The starting design was a 64-residue minibinder against thiamine-phosphate synthase from Campylobacterales.

Target sequence: MKKYLITDPNYYTNNELTFKQTLSNAFENHKVDFACFRDKQSNNFEALAKTFIETCHEKNIKNTFLNSDFFLAQKLGFYGVHLTSIQFEDIKKAKELNLKIIISCHNIKDIETAKKYRADYITYSPIFNTPNKGKAKGIKDLELVLNSFKDMKIIALGGIINENHVSKIEKTKAYGFASIRYFI

Starting binder: MDFSGDTPEQKAVRYFYVDIYRAKQQELIAKVAADPSGEEVEALISEWRPYLRLSNALAPDADL

Folding the sequences together gives this model.
Amino acid sequence: MKKYLITDPNYYTNNELTFKQTLSNAFENHKVDFACFRDKQSNNFEALAKTFIETCHEKNIKNTFLNSDFFLAQKLGFYGVHLTSIQFEDIKKAKELNLKIIISCHNIKDIETAKKYRADYITYSPIFNTPNKGKAKGIKDLELVLNSFKDMKIIALGGIINENHVSKIEKTKAYGFASIRYFI
Amino acid sequence: MDFSGDTPEQKAVRYFYVDIYRAKQQELIAKVAADPSGEEVEALISEWRPYLRLSNALAPDADL
Repeated sequence: MKKYLITDPNYYTNNELTFKQTLSNAFENHKVDFACFRDKQSNNFEALAKTFIETCHEKNIKNTFLNSDFFLAQKLGFYGVHLTSIQFEDIKKAKELNLKIIISCHNIKDIETAKKYRADYITYSPIFNTPNKGKAKGIKDLELVLNSFKDMKIIALGGIINENHVSKIEKTKAYGFASIRYFI
Repeated sequence: MDFSGDTPEQKAVRYFYVDIYRAKQQELIAKVAADPSGEEVEALISEWRPYLRLSNALAPDADL
């Protein structure tokens, strides 16, 4: 099962030195397969994105994703872009820029649209309880989706914060899991 | 995109900013095709990015 680390400024900060130290510690403590720079708040996010990809390369993490900003992802040499649920129409352009595509899906219609546009991976969220993010889908819903879309690389996301949560997902056919807090 | 718990007002505001960022993006795509390294491209990216970030902030997305 693949491990997908996602950043957030509430845990990684927007101070470049602290950001680099926190990210480096996460890579030392976990076998990370995929890593995403995500910061929806900081004014210096381009500088943090440069620090992120540099740190990933120092730690031999090659499957690097930038959240949302596919022009910046191409400019900085990211492996791909993790598009949001408002960006299904951006899949075509991001593929034209030679980016690998992860897209956030929240229901079966989203997954069908991601398949139509040939996204490389999807996230399916929220699996567990996540504050202010709607009802958790649970493991049974995840298993139904996995059985309905066997040809898709589906990454479980949402409320995955400890080994008990990871163990439940490992028992499914999910391609991987993604988390912010699990890697802190 | 339509999300569980949207009010009509929340949806309207989100689609307004989504329409702006997409219009800015179409202009940017055309300029990149014509002159990919031009100063005008960087200016358009700087105008486009805030509207994309606002559109994402107004989507009740489960990014974690």

All structures and binding changes here came from a computational model judging predicted interfaces, and none was measured.

The binder sat on the target with two helices and its terminal loops. On helix 1, Y21, R22 and Q25 made polar contacts around target I86, E89 and D90. On helix 2, W48 lay against target D69, F70 and F71, R49 paired with target D69, and N56 hydrogen-bonded to target S68 and T84. The acidic tail reached toward target R38, K40 and K133.

## Variant 1: D63E

Binder D63, in the tail, formed salt bridges with target R38 and K40. The D63E variant was predicted to bind far more weakly than the starting design, which remained the reference. It could not be placed reliably on the target. Glutamate keeps the charge, so its extra length was presumably the difficulty.

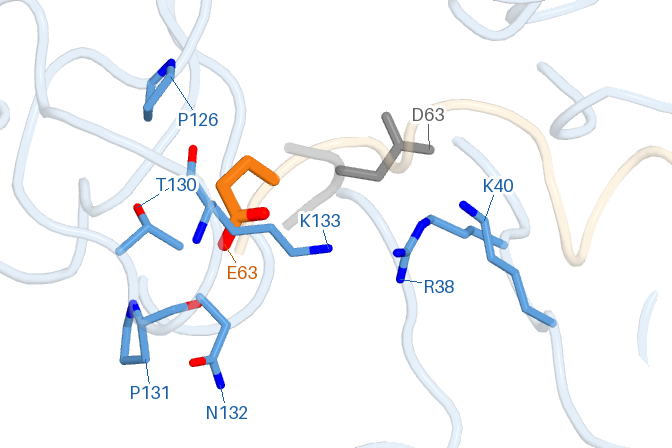
D63E overlaid on the earlier pose near target R38, K40 and K133, with the old side chain gray, the new one orange and target residues blue. Only one of the repeated predictions is pictured each time, with dashes for its possible hydrogen bonds; a bond that most other predictions lack is treated as absent in the text.

## Variant 2: D35S

Binder D35 lay in the loop between the helices, without a lasting target contact. The D35S variant showed much better predicted binding and became the reference. Serine also stayed off the target, but binder L52 gained packing on target S68 and D69, and the salt bridge to target R38 passed from binder D63 to D61. Removing a loop charge may have changed how the helices settled.

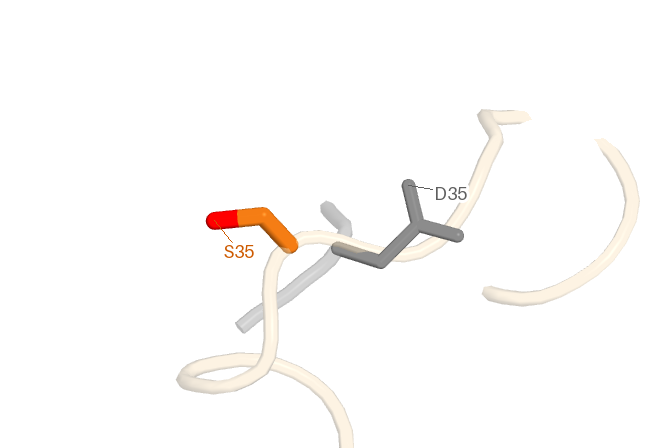
D35S, with the old binder overlaid on the new pose and no target residue close enough to draw.

## Variant 3: D61E

Binder D61 now paired with target R38 and K40. Carrying D61E, the design was computed to be a weaker binder than the reference, and the edit was dropped. E61 kept both salt bridges and added packing on target K133, so the contacts did not explain the loss.

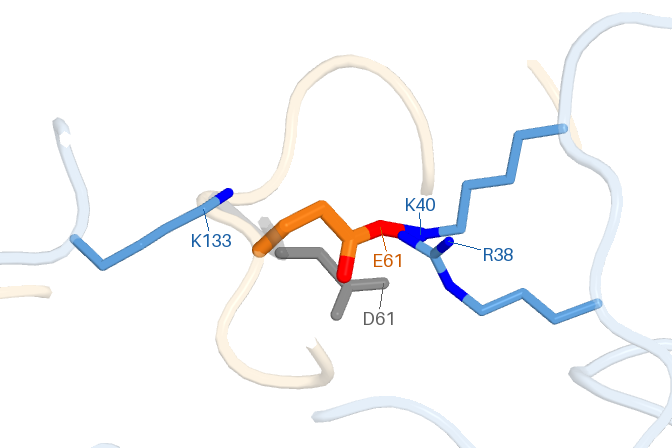
D61E beside target R38, K40 and K133.

## Variant 4: R22K and R49F

Binder R22 formed a salt bridge with target E89, while binder R49 rested on target F45 and paired with target E46 and D69. The predicted outcome for engagement of the target was a large loss, and neither edit was kept. No dependable pose emerged. Phenylalanine cannot pair with acids and lysine has less reach than arginine, so either could have been responsible.

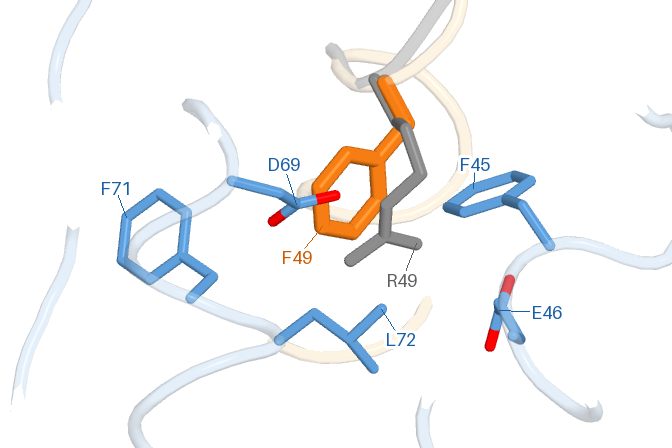
R49F overlaid on the earlier pose near target F45, E46 and D69.

## Variant 5: K31R

Binder K31, on helix 1, had no persistent partner on the target. The modeled interaction of the K31R variant gained strength, making it the new reference. R31 had no such partner either, but the pose shifted. Binder R22 gained contacts with target Q87, D90 and the I86 backbone, while binder Y21 and Q25 lost their hydrogen bonds to target D90. The benefit was probably indirect.

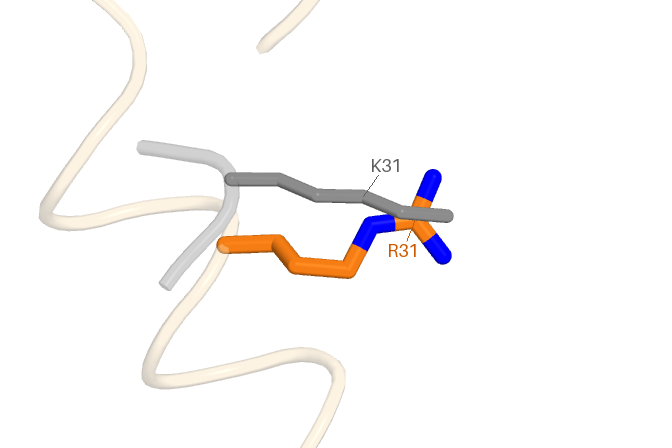
K31R, with no target residue near enough to be shown.

## Variant 6: D61E

In this reference, binder D61 hydrogen-bonded to the side chain and backbone of target S85. When D61E was modeled, the complex was greatly destabilized, and the reference stood. E61 held no steady contact, and binder R22 came away from target Q87. The shorter aspartate seemed to fit this stretch of the target better.

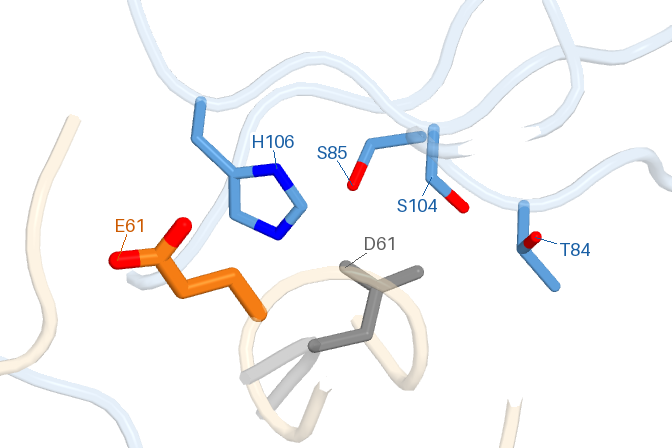
D61E near target T84, S85 and H106.

## Variant 7: I45M and D63E

Binder I45, on helix 2, touched target F71, and the backbone of binder D63 hydrogen-bonded to target R38. This variant was expected to bind much more weakly than the reference and was set aside. M45 still touched target F71, whereas E63 lost its hold. Together with variant 1, that cast suspicion on D63E, though I45M was not tested alone.

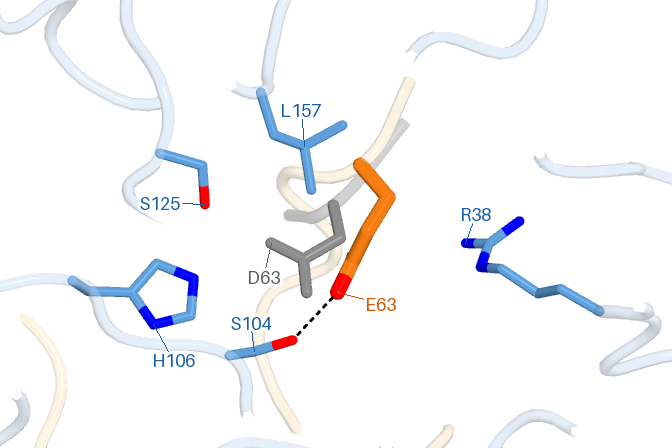
D63E near target R38, H106 and S125.

## Variant 8: R53K

Binder R53, on helix 2, hydrogen-bonded to the backbones of target D39 and S42 and leaned on target K40 and F45. The R53K variant showed far poorer predicted binding and was not kept. Its placement was uncertain. Lysine lacks the branched set of hydrogen-bond donors in arginine, which may have mattered in this background.

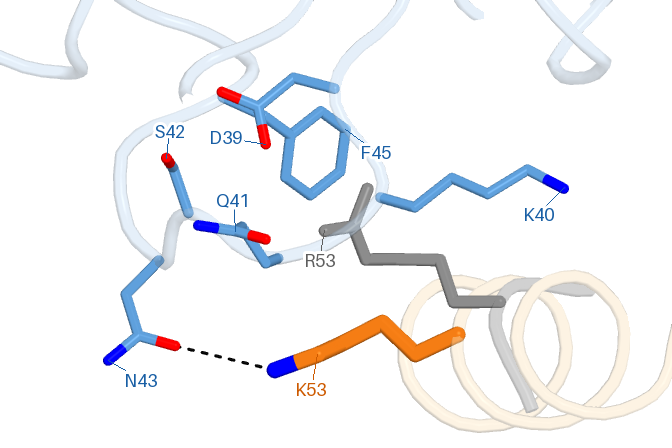
R53K beside target D39, K40, S42 and F45.

## Variant 9: R49I

Binder R49 lay against target F45 and formed a salt bridge with target D69. Carrying R49I, the design was predicted to be a much weaker binder, so arginine stayed. No convincing pose was found. A short, uncharged side chain would likely leave target D69 without its charge partner.

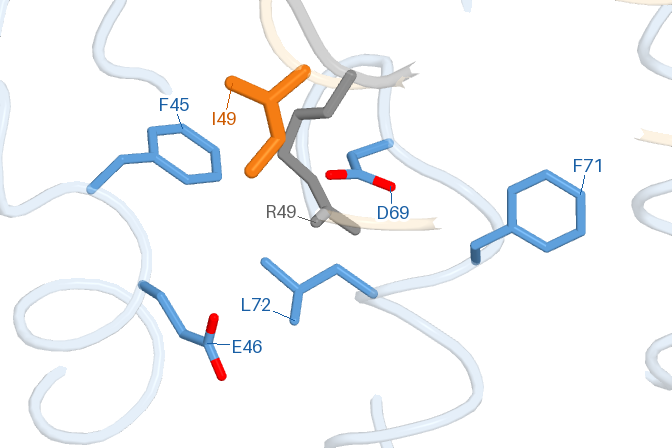
R49I near target F45, E46 and D69.

## Variant 10: R53K and D61E

Binder R53 held the target backbone at D39 and S42, and binder D61 held target S85. The computed result of editing both was a large loss of engagement, and the pair was discarded. The variant had no reliable pose. Each edit had already been unfavorable alone on this reference, and neither appeared to compensate for the other.

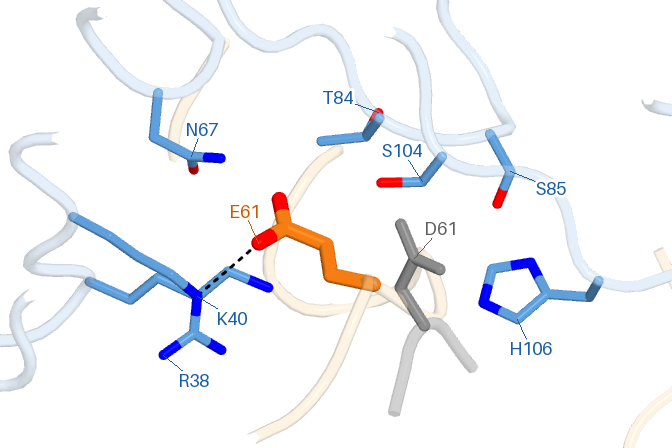
D61E among target R38, K40, S85 and H106.

## Variant 11: R22L

Binder R22 hydrogen-bonded to the backbone of target I86, touched target Q87 and paired with target D90. The modeled interaction of the R22L variant lost much of its strength, and the reference was retained. Its position on the target was unresolved. Leucine can supply neither the hydrogen bond nor the salt bridge, a plausible cause.

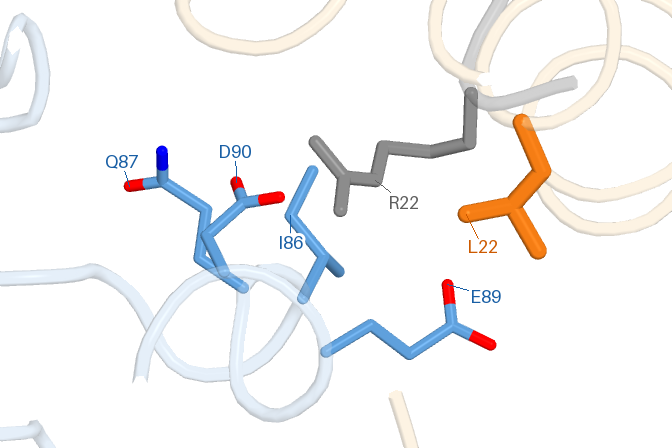
R22L overlaid on the earlier pose near target I86, Q87, E89 and D90.

## Variant 12: R49N

This edit put a small polar residue where binder R49 met target F45 and D69. When R49N was modeled, the complex was strongly destabilized, and the edit was dropped. Again no trustworthy pose resulted. Since isoleucine and asparagine both fared badly, the position probably needed the length of arginine, its charge, or both.

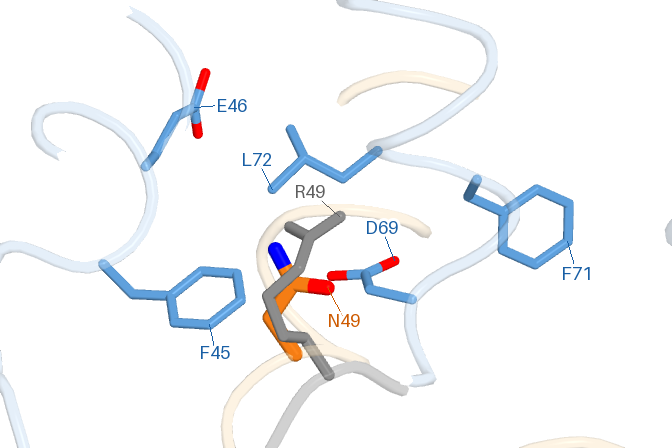
R49N near target F45, E46 and D69.

## Variant 13: N56H and D61T

Binder N56 hydrogen-bonded to target S68 and T84, and binder D61 to target S85. The variant was predicted to bind far more weakly than the reference and went no further. It could not be positioned with confidence. A bulky ring at 56 or the lost carboxylate at 61 could have upset these bonds, but the effects were not separated.

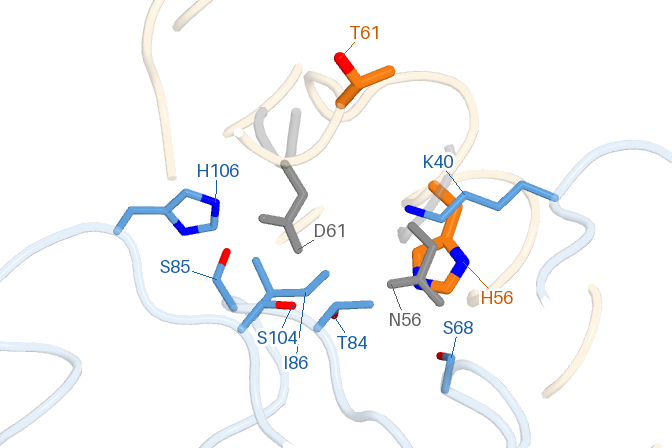
N56H and D61T overlaid on the earlier pose near target S68, T84 and S85.

## Variant 14: V41K and R53K

Binder V41, on helix 2, made no steady target contact, while binder R53 engaged target D39, K40, S42 and F45. The variant showed better predicted binding and became the reference with both edits. Neither lysine held on to the target. Binder A62 gained packing on target S85 and I86, and the binder D61 backbone bonded to target K133, although binder N56 lost target T84.

R53K alone had been very unfavorable on the same reference, so V41K made the difference. It may have acted through the shape or charge of the binder, but the contacts did not establish how.

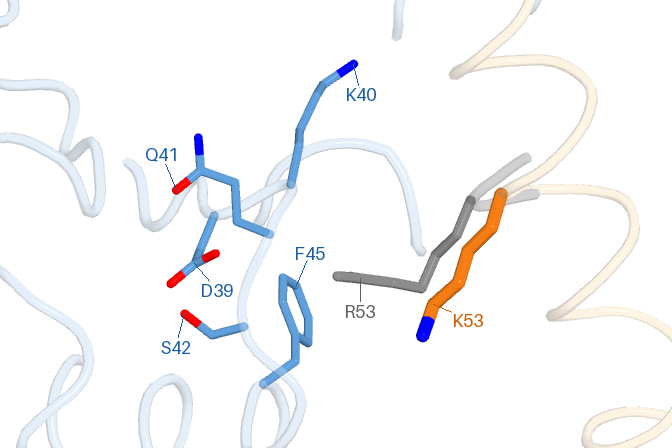
R53K near target D39, K40, S42 and F45.

## Variant 15: V18L

Binder V18, on helix 1, sat against target I86. With V18L, the design was computed to be a weaker binder, and valine was retained. L18 still met target I86, but binder R22 lost its packing there and binder A62 lost its hydrogen bonds to target S85. The larger side chain may have crowded its neighbors.

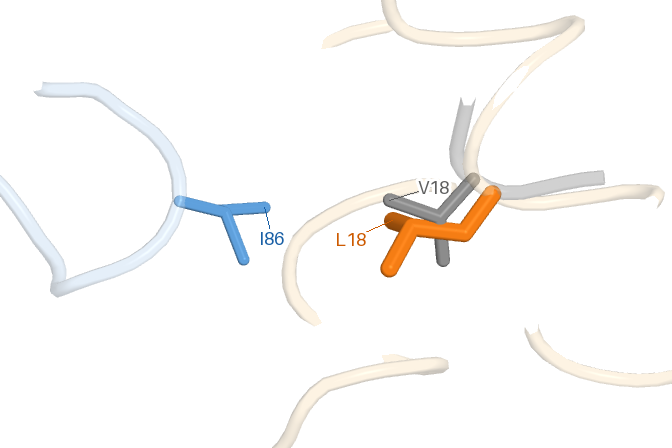
V18L beside target I86.

## Variant 16: D2N and N56Q

Binder D2, in the N-terminal loop, only grazed target N132, and binder N56 hydrogen-bonded to target S68. Predicted engagement was essentially unchanged, and the reference stayed. N2 remained marginal, while Q56 bonded to target T84 instead and lay against target I86. The longer amide apparently traded one hydroxyl partner for another.

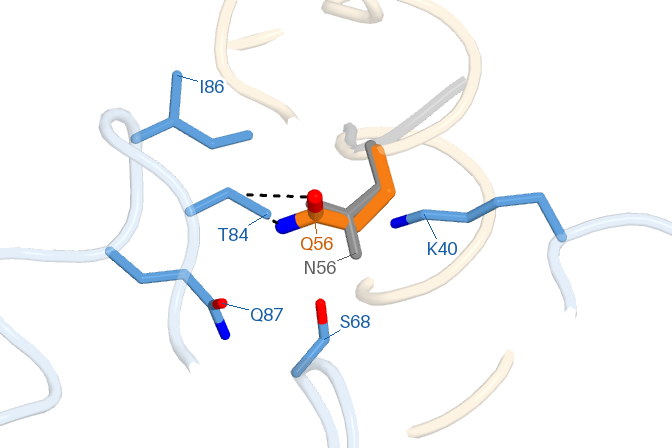
N56Q among target S68, T84 and I86.

## Variant 17: Q26E and K41V

Binder Q26, on helix 1, hydrogen-bonded to target D90, and binder K41 had no regular target partner. The modeled interaction lost a great deal of strength, and both edits were discarded. No firm pose was obtained. E26 might have repelled target D90, but K41V also restored the unfavorable V41 and K53 combination of variant 8.

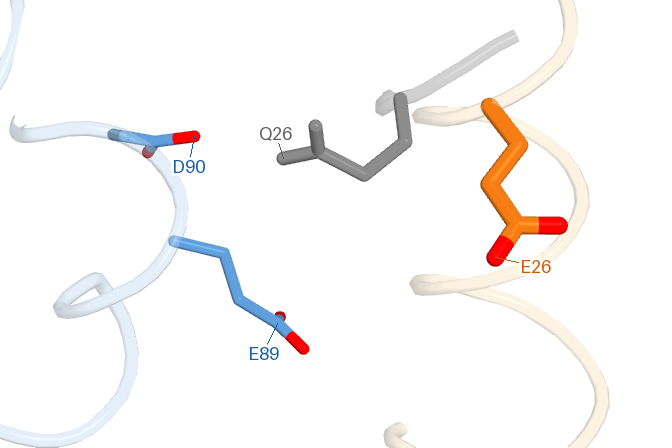
Q26E overlaid on the earlier pose near target E89 and D90.

## Variant 18: E39G and K41V

Neither E39 nor K41, both on binder helix 2, touched the target consistently. When the edits were modeled, the complex was severely destabilized, and the reference stood. Both new residues stayed off the target, but the pose shifted: binder R22 lost packing on target I86 and Q87, and binder Q26 lost target D90. Glycine may have loosened the helix, though losing K41 could again have been enough.

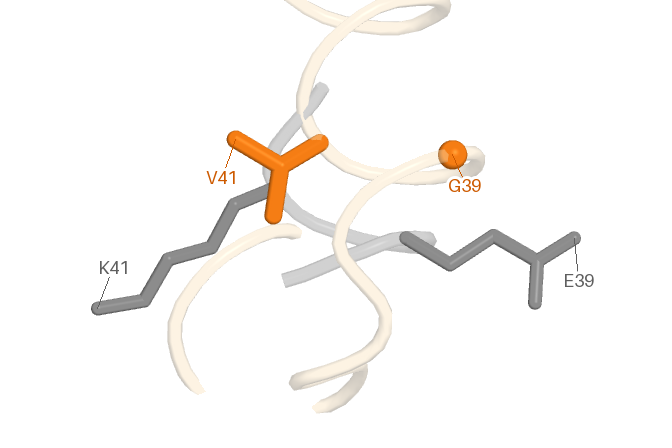
E39G and K41V, with no target residue within drawing range.

## The best design and what the target favored

The best design was variant 14, carrying K31R, D35S, V41K and R53K. It had a confidently modeled interface and was predicted to bind far better than the start.

Final binder: MDFSGDTPEQKAVRYFYVDIYRAKQQELIARVAASPSGEEKEALISEWRPYLKLSNALAPDADL

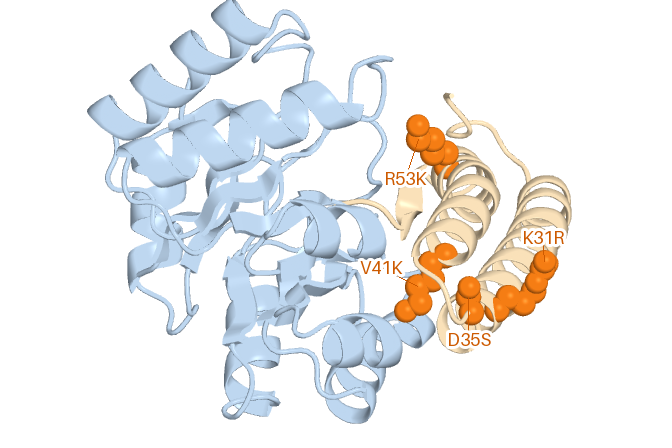
The whole final complex, with the target pale blue, the binder pale orange and the side chains changed from the start as orange spheres.

The predictions favored arginines at binder positions 22 and 49, facing target D90 and D69. Hydrophobic binder residues I29, V32, I45 and W48 covered the patch at target F70 and F71, although none was edited alone. Against target I86, valine suited binder position 18 better than leucine. Binder position 56 accepted either amide near target S68 and T84.

In the tail, the predictions preferred short aspartates at 61 and 63, with D63 pairing with target R38 and K40. The tail backbone added hydrogen bonds to target S85, H106, S125 and K133, and binder L64 rested on target I6 and L157.

Away from direct contact, they favored binder R31, S35 and, alongside K53, K41. The edits they argued against were uncharged residues at 22 or 49, glutamate at 61 or 63, and K53 without K41.